The target is Curlin, with the sequence: MLIKSALKIVVSSTAVLVASTTMATSAQAFWFNTVNINQFGFENAVAGSQTGVFNHLEFWQDGTWNTAVTAQDGAGNVAAIGQSGFNNQAYGDQFGDCHIAGVGQFGTNHYAETNQSGDCNAVAVLQFGSGQSTTANQVGTGNAAVIVQY

The starting design is a 69-residue minibinder: SKTLTITFQNGEIGISLKSDEELSEEQKKKHKRREKKAKRILNSEADKLSKAEIFFYMIPVALDVVEDD

Predicted starting complex, target first:
């Protein structure tokens, strides 16, 4: 159910980009990517890249020296990064269509990296405590993983 | 630290719990029972759900395992 909701992306920002073409159809297409960024605290950093359409990227940081970087290349990809605490690092890369990636880091000095290639892979990484580290790699179609470190 | 991993690949549910600390025999038995319970719940829902729905069931199951530990 949530994946279907994520694929019904609604524009929530001013970053609306559509290049209309009449070669394949007679109708103009409005293809959107959406980004939501919430930063609270001191010296937190985010970077995002979205290539394609209907991608949604969400960052939430509360604390100090948290870093989140996510790249999406394709269609219908959803990524959400939540960081609470100090010096947490999250990196995500989604290549293809229909991927879901979520990272939640709570505490200090956590490292998470998620890499998805193919179609419709889903991953969630939740890190609690201090100094947790995970790299999750998914290649193929329809793979899902949930990793909790505590 | 401990790492709980739940996977769904090729139609199969996999569950792994790893710990950096040595576990007593009682703790090992407790973790095995929890893994069996989580796997049973997920497998009973996997036959009823699409792949996407299975993923969203995996998160609360993982959190339940962590909270009981």
């Amino acid at each position: 159910m949530l994946i279907k909701s994520a694929l019904k992306i609604v524009v929530s920002s001013t970053a609306v980009l559509v290049a209309s073409t009449t070669m394949a159809t007679s109708a103009q297409a409005f293809w959107f990517n959406t980004v939501n960024i919430n930063q609270f605290g001191f010296e937190n950093a985010v970077a995002g890249s979205q290539t394609g359409v209907f991608n949604h990227l969400e960052f939430w940081q509360d604390g100090t020296w948290n870093t989140a970087v996510t790249a999406q290349d394709g269609a219908g990809n959803v990524a959400a990064i939540g960081q609470s605490g100090f010096n947490n690092q999250a990196y995500g890369d989604q290549f293809g269509d229909c991927h879901i990636a979520g990272v939640g880091q709570f505490g200090t000095n956590h490292y998470a990296e998620t890499n998805q290639s193919g179609d419709c892979n889903a991953v969630a990484v939740l890190q609690f405590g201090s100094g947790q580290s995970t790299t999750a790699n998914q290649v193929g179609t329809g793979n899902a993983a949930v990793i909790v470190q505590y | 630290s401990k790492t709980l991993t739940i996977t769904f690949q090729n139609g199969e549910i996999g569950i792994s719990l790893k710990s950096d600390e040595e576990l007593s025999e009682e703790q090992k038995k407790k973790h095995k029972r929890r893994e069996k319970k989580a796997k049973r719940i997920l497998n009973s829902e996997a036959d009823k759900l699409s792949k996407a729905e299975i993923f969203f069931y995996m998160i609360p199951v993982a959190l339940d395992v962590v909270e009981d530990d």

Every structure and binding outcome described here is computed, and none comes from an experiment.

Trial 1 makes the mutation L4M in the first strand of the starting design, which serves as the template until a variant improves on it. This template has no reliable placement on the target, so no contacts can be assigned to Leu4. The result is a predicted loss. The variant's placement is also uncertain, which leaves the loss without a structural explanation.

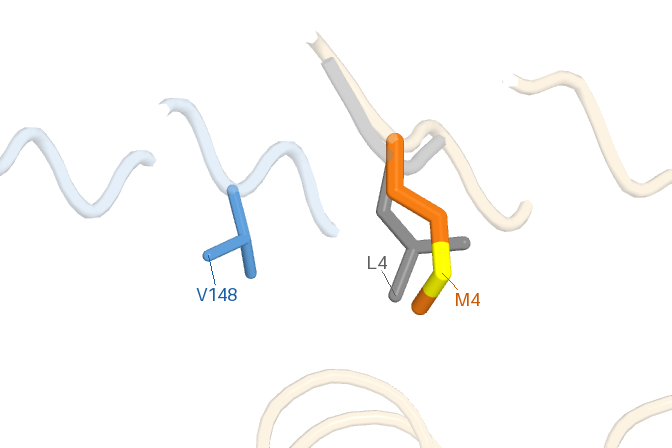
L4M is shown near target Val148, with the old side chain in gray, the new one in orange and the target in blue. The close-ups each come from a single predicted structure, whose polar contacts are dashed; the text counts only contacts that most of the models share.

Trial 2, I6A, shortens Ile6 on the same strand, whose partners are likewise unknown. A predicted loss follows, and the binder's position remains unresolved. Alanine favors strands less than isoleucine and offers less nonpolar surface, though no contacts confirm that either matters here.

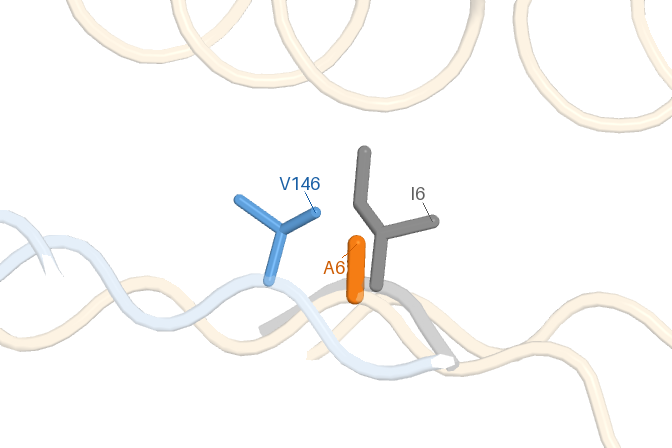
I6A is shown near target Val146, with the previous binder overlaid on the new pose.

In trial 3, I6W replaces the same isoleucine with a bulky aromatic residue. This gives a predicted loss, again without a dependable model of the complex. Since both a smaller and a larger residue do worse, the position may prefer isoleucine's size and branched shape.

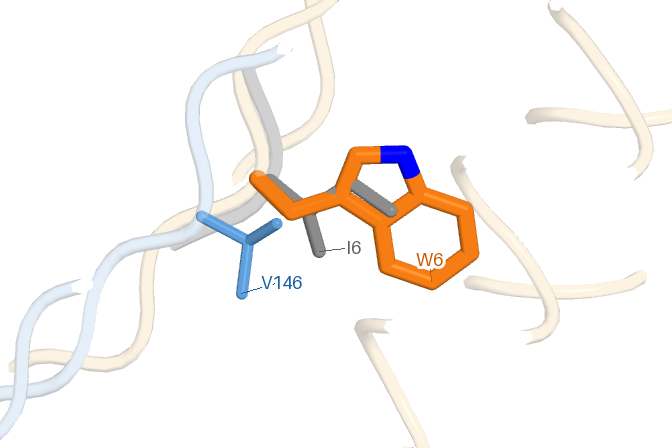
I6W is shown with target Val146.

Trial 4 returns to Leu4, still without assignable contacts, and makes it small and polar with L4S. The outcome is a predicted loss, and the starting design remains the template. Ser4 cannot be located reliably against the target. Taken with L4M, the result tentatively suggests a preference for a branched, nonpolar side chain.

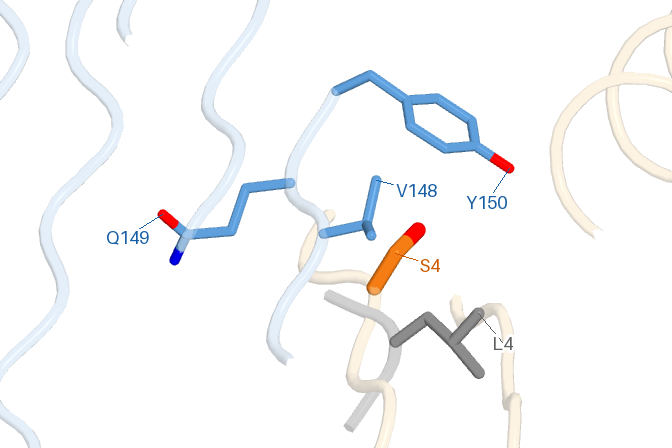
L4S appears beside target Val148, Gln149 and Tyr150.

Trial 5 introduces A52K in the binder's second helix, where Ala52 has no established partner. It produces a large predicted gain and becomes the template. The binder now takes a well-defined position, with Lys52 resting against target Ile100. The hydrocarbon stretch of lysine probably reaches a nonpolar surface that alanine cannot, while its charged tip can stay in water.

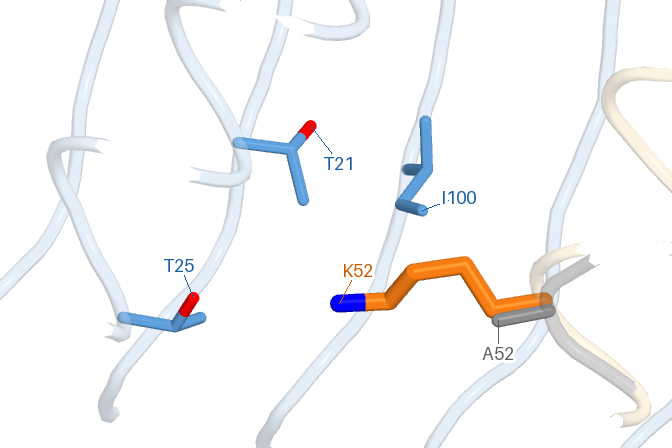
A52K is shown with target Thr21, Thr25 and Ile100, with the previous binder overlaid on the new pose.

Trial 6, V66R, alters a valine near the end of the second helix that lies against target Val148 and Tyr150. The mutation brings a predicted loss. Arg66 keeps both partners and also reaches target Phe128, so an added contact is not necessarily an improvement. A long, charged side chain may suit these nonpolar and aromatic neighbors less well than compact valine.

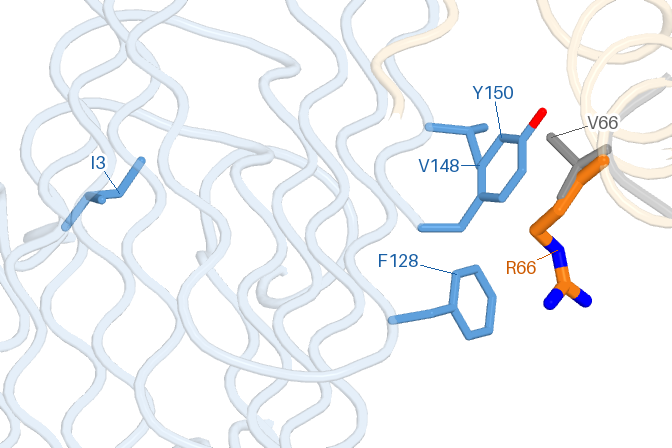
V66R is shown among target Ile3, Phe128, Val148 and Tyr150.

Trial 7 makes F55V in the same helix, where Phe55 covers target Ala122, Val123, Ala124, Ala144 and Val146. The predicted loss is large. Val55 retains only Ala122, and binder Gln9 loses its hydrogen bond to target Asn143. New contacts from binder Lys51, Lys52 and Phe56 to target Gly142, Cys98 and Thr14, respectively, do not compensate. The small side chains on these target strands likely form a shallow surface that takes a broad ring to cover.

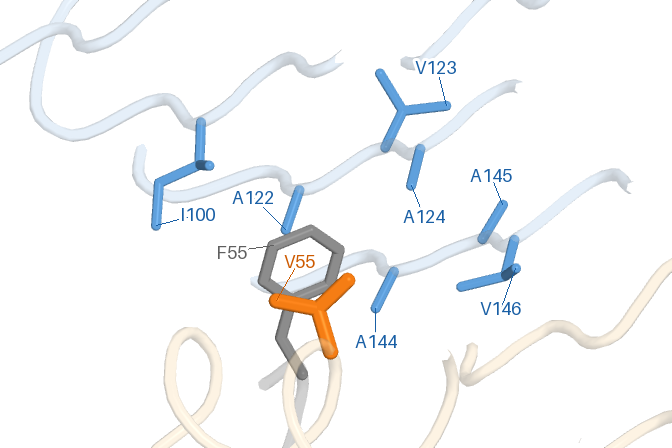
F55V is shown with target Ile100, Ala122 to Ala124 and Ala144 to Val146.

In trial 8, T3L replaces a first-strand threonine that leans on target Gln149. A large predicted loss results. Leu3 only grazes target Ile147, Val148 and Gln149, suggesting that a purely nonpolar side chain is a poor partner for the polar glutamine.

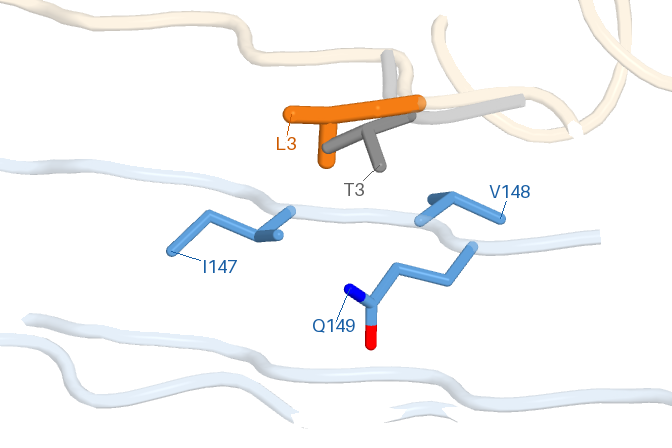
T3L appears opposite target Ile147, Val148 and Gln149.

Trial 9, K2L, changes the adjacent Lys2, which lies along target Tyr150 and shares a backbone hydrogen bond with it. The variant shows a large predicted loss and can no longer be placed reliably on the target. Lysine may help secure this end of the strand pairing by laying its long chain against the tyrosine ring, but what leucine does instead is unresolved.

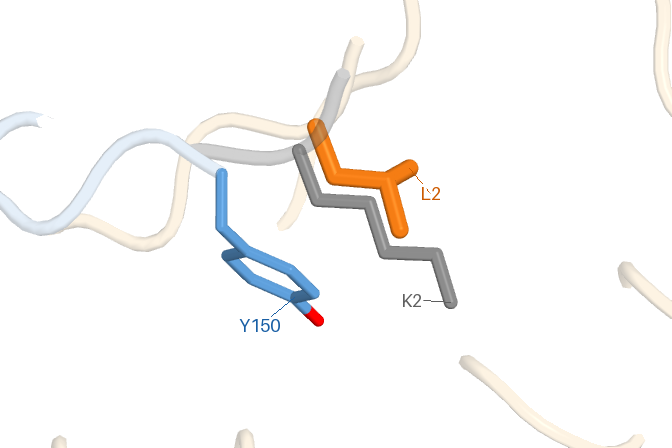
K2L is shown next to target Tyr150.

Trial 10 tests V66F, putting a ring where valine meets target Val148 and Tyr150. The outcome is a large predicted loss. The modelled complex becomes too uncertain to assign contacts to Phe66. Together with V66R, this suggests that the site has little tolerance for larger residues, whether charged or nonpolar.

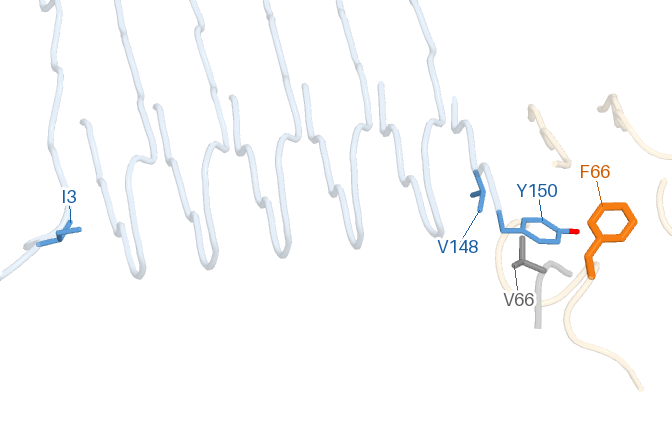
V66F is shown with target Ile3, Val148 and Tyr150.

Trial 11 makes E67M at a second-helix glutamate with no consistent target partner. The prediction is essentially unchanged, and the template is kept. Met67 also forms no lasting contact, which probably explains why removing the charge matters so little.

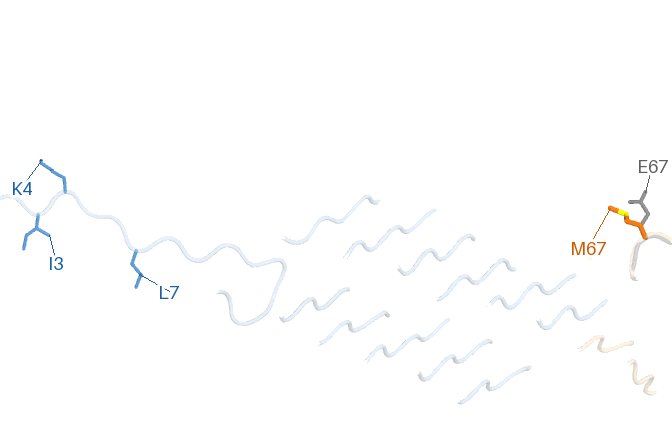
E67M is shown with target Ile3, Lys4 and Leu7.

In trial 12, S1D changes the binder's N-terminal serine, which lightly brushes target Gln132 and Tyr150. This leads to a predicted loss. Asp1 settles against Gln132 but no longer touches Tyr150. The contacts do not clearly explain the result, although partly shielding a carboxylate from water could carry a cost.

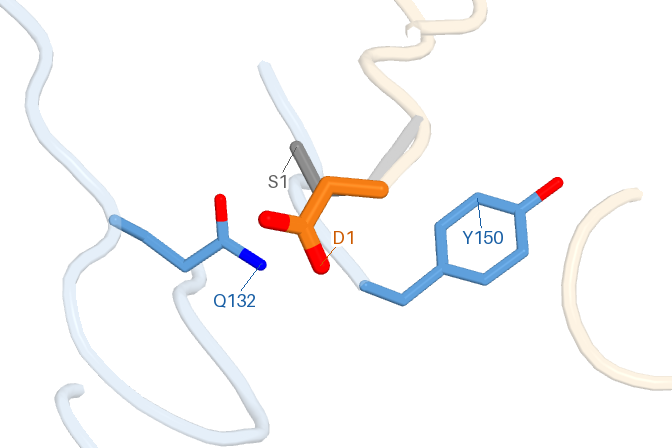
S1D appears near target Gln132 and Tyr150.

Trial 13, L63Y, replaces a second-helix leucine that sits against target Leu126. The result is a predicted loss. Tyr63 holds no stable contact with the target, and binder Ile59 also loses touch with target Ala124. The larger, more polar ring probably fits poorly and disturbs the packing one helical turn away.

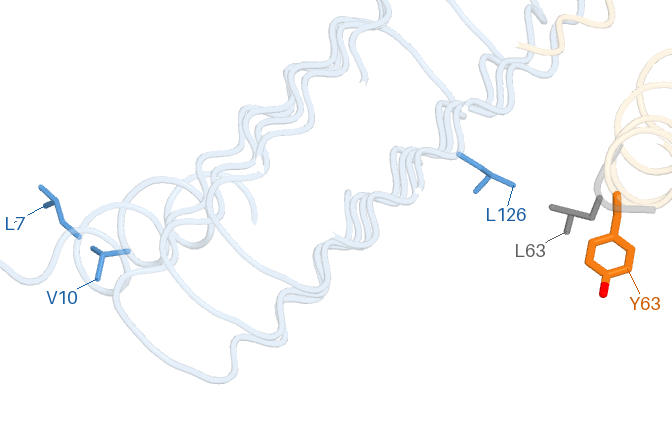
L63Y is shown with target Leu7, Val10 and Leu126.

Trial 14 introduces K51F in the second helix, where Lys51 makes no persistent contact with the target. It yields a predicted gain and joins A52K in the template. Phe51 spreads across target Cys120, Asn121 and Ala122 and across Gly142, Asn143 and Ala144. Glycine and alanine leave the backbone accessible to a flat ring, which likely extends the area already covered by binder Phe55.

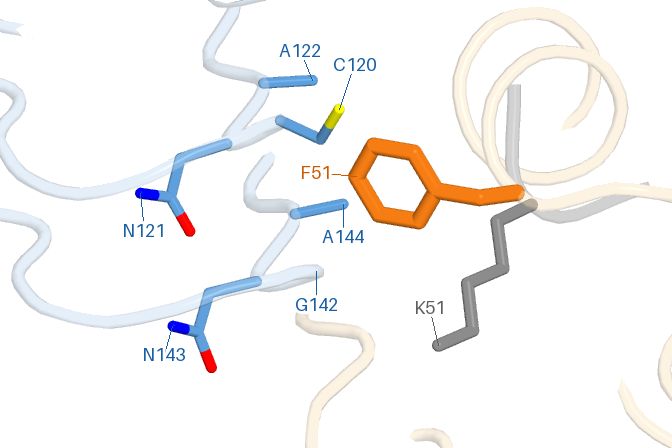
K51F is shown with target Cys120 to Ala122 and Gly142 to Ala144.

Trial 15 repeats V66F on the updated template, in which Val66 still touches target Val148 and Tyr150. Once more there is a large predicted loss. This time the complex is well defined: Phe66 keeps both partners, and binder Thr5 picks up target Ile147. These contacts do not account for the loss, but every substitution tried at position 66 is consistent with a preference for a compact residue.

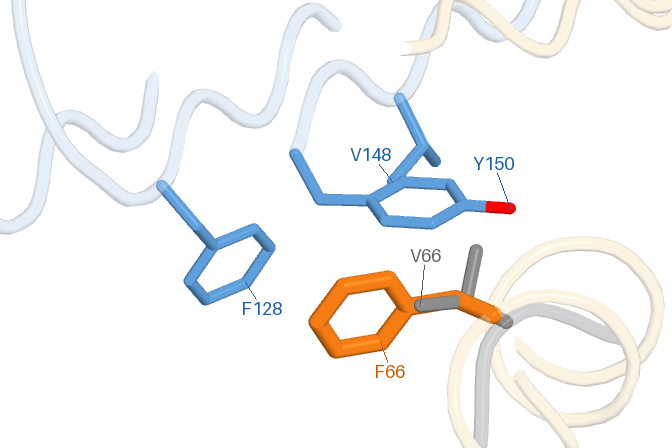
V66F appears among target Phe128, Val148 and Tyr150.

Trial 16 makes R34L in the binder's first helix, at an arginine with no regular target contact. The predicted gain is large, and the mutation is carried into the template. Leu34 does not engage the target either, although binder Ser1 gains a hydrogen bond to target Gln132. The effect appears indirect. Leucine may stabilize the fold or ease repulsion in a helix rich in lysine and arginine, but the contacts alone do not explain a gain of this size.

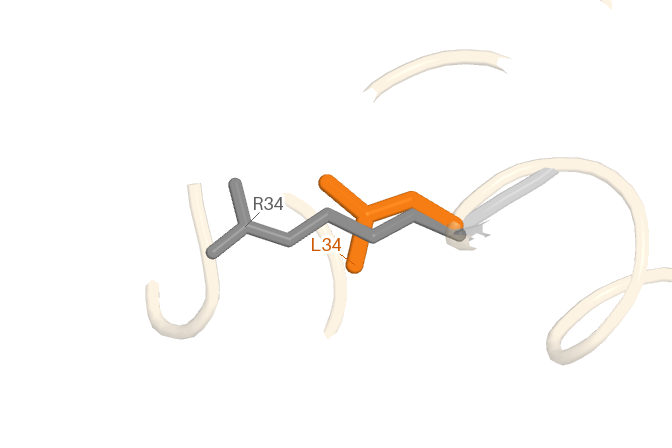
R34L is shown with the previous binder overlaid on the new pose and no target residue close enough to draw.

In trial 17, I15V trims an isoleucine in the binder's second strand that has no sustained contact with the target. Neither a gain nor a loss is predicted, so the template keeps Ile15. Val15 also stays out of the interface, and its similar branched shape presumably preserves the strand.

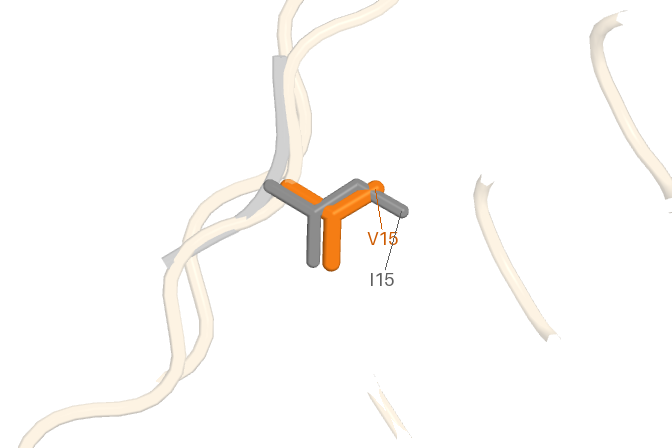
I15V is shown with no target residue in drawing range.

Trial 18, T3Q, revisits the threonine that rests on target Gln149. The variant is predicted to be about level with the template and is not adopted. Gln3 touches target Ile147 and Gln149 and hydrogen-bonds to the latter, while the bond between binder Ser1 and target Gln132 disappears. These changes may offset each other, and the contrast with T3L suggests that polarity matters here.

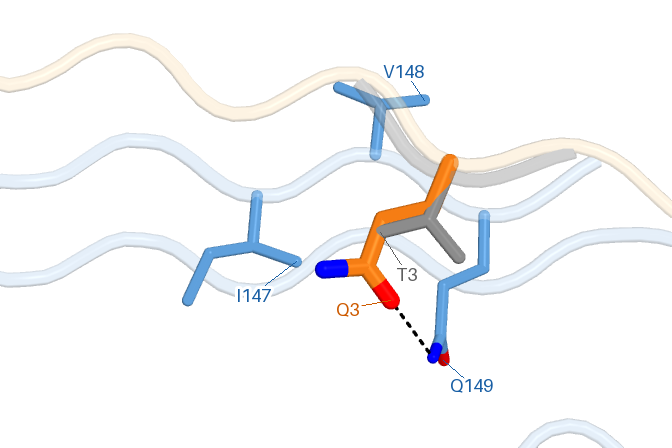
T3Q is shown with target Ile147, Val148 and Gln149.

Trial 19 makes K52R at the lysine that lies against target Ile100. There is no appreciable predicted change, and Lys52 stays. Arg52 meets the same isoleucine, probably because it too offers a hydrocarbon stem ending in a positive charge.

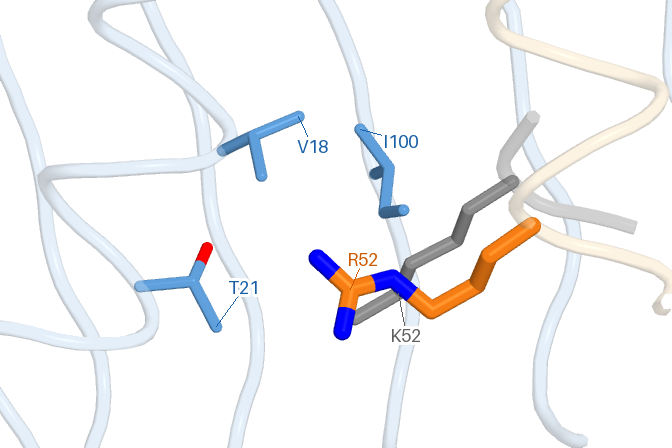
K52R appears with target Val18, Thr21 and Ile100.

The best design overall carries R34L, K51F and A52K, and shows a large predicted gain over the start with a confidently modelled interface. Its sequence is: SKTLTITFQNGEIGISLKSDEELSEEQKKKHKRLEKKAKRILNSEADKLSFKEIFFYMIPVALDVVEDD

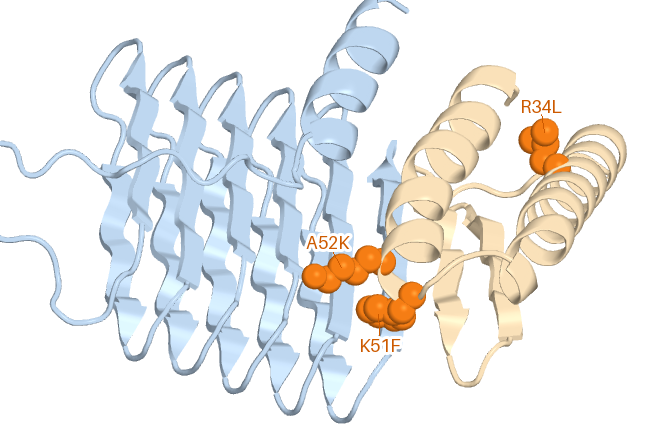
The final complex is shown with the target in pale blue, the binder in pale orange and the side chains introduced by R34L, K51F and A52K as orange spheres.

The predictions favor a binder that pairs a strand with Curlin's C-terminal strand and lays a helix over the neighboring nonpolar surface. Binder Lys2, Leu4, Ile6 and Phe8 form backbone hydrogen bonds with target Tyr150, Val148, Val146 and Ala144, respectively. Hydrogen bonds from binder Ser1, Gln9 and Asp69 to target Gln132, Asn143 and Tyr150 flank this pairing. Among the residues tried at this end of the binder, the preferred ones are serine at position 1, lysine at 2, polar threonine or glutamine at 3, and branched, nonpolar leucine and isoleucine at 4 and 6.

On the second helix, the predictions favor aromatic rings at 51 and 55 over the alanine-rich target strands, and lysine or arginine at 52 against target Ile100. They also favor leucine at 63 against target Leu7 and Leu126, and compact valine at 66 beside target Val148 and Tyr150. Binder Leu17, Phe56, Met58 and Ile59 add nonpolar contacts, though no trial varies them. Away from the interface, leucine is preferred to arginine at 34, while positions 15 and 67 tolerate the mutations tried. The changes to avoid are shrinking Phe55, enlarging Leu63 or Val66, placing leucine at 2 or 3 or aspartate at 1, and altering the size or shape of Leu4 and Ile6.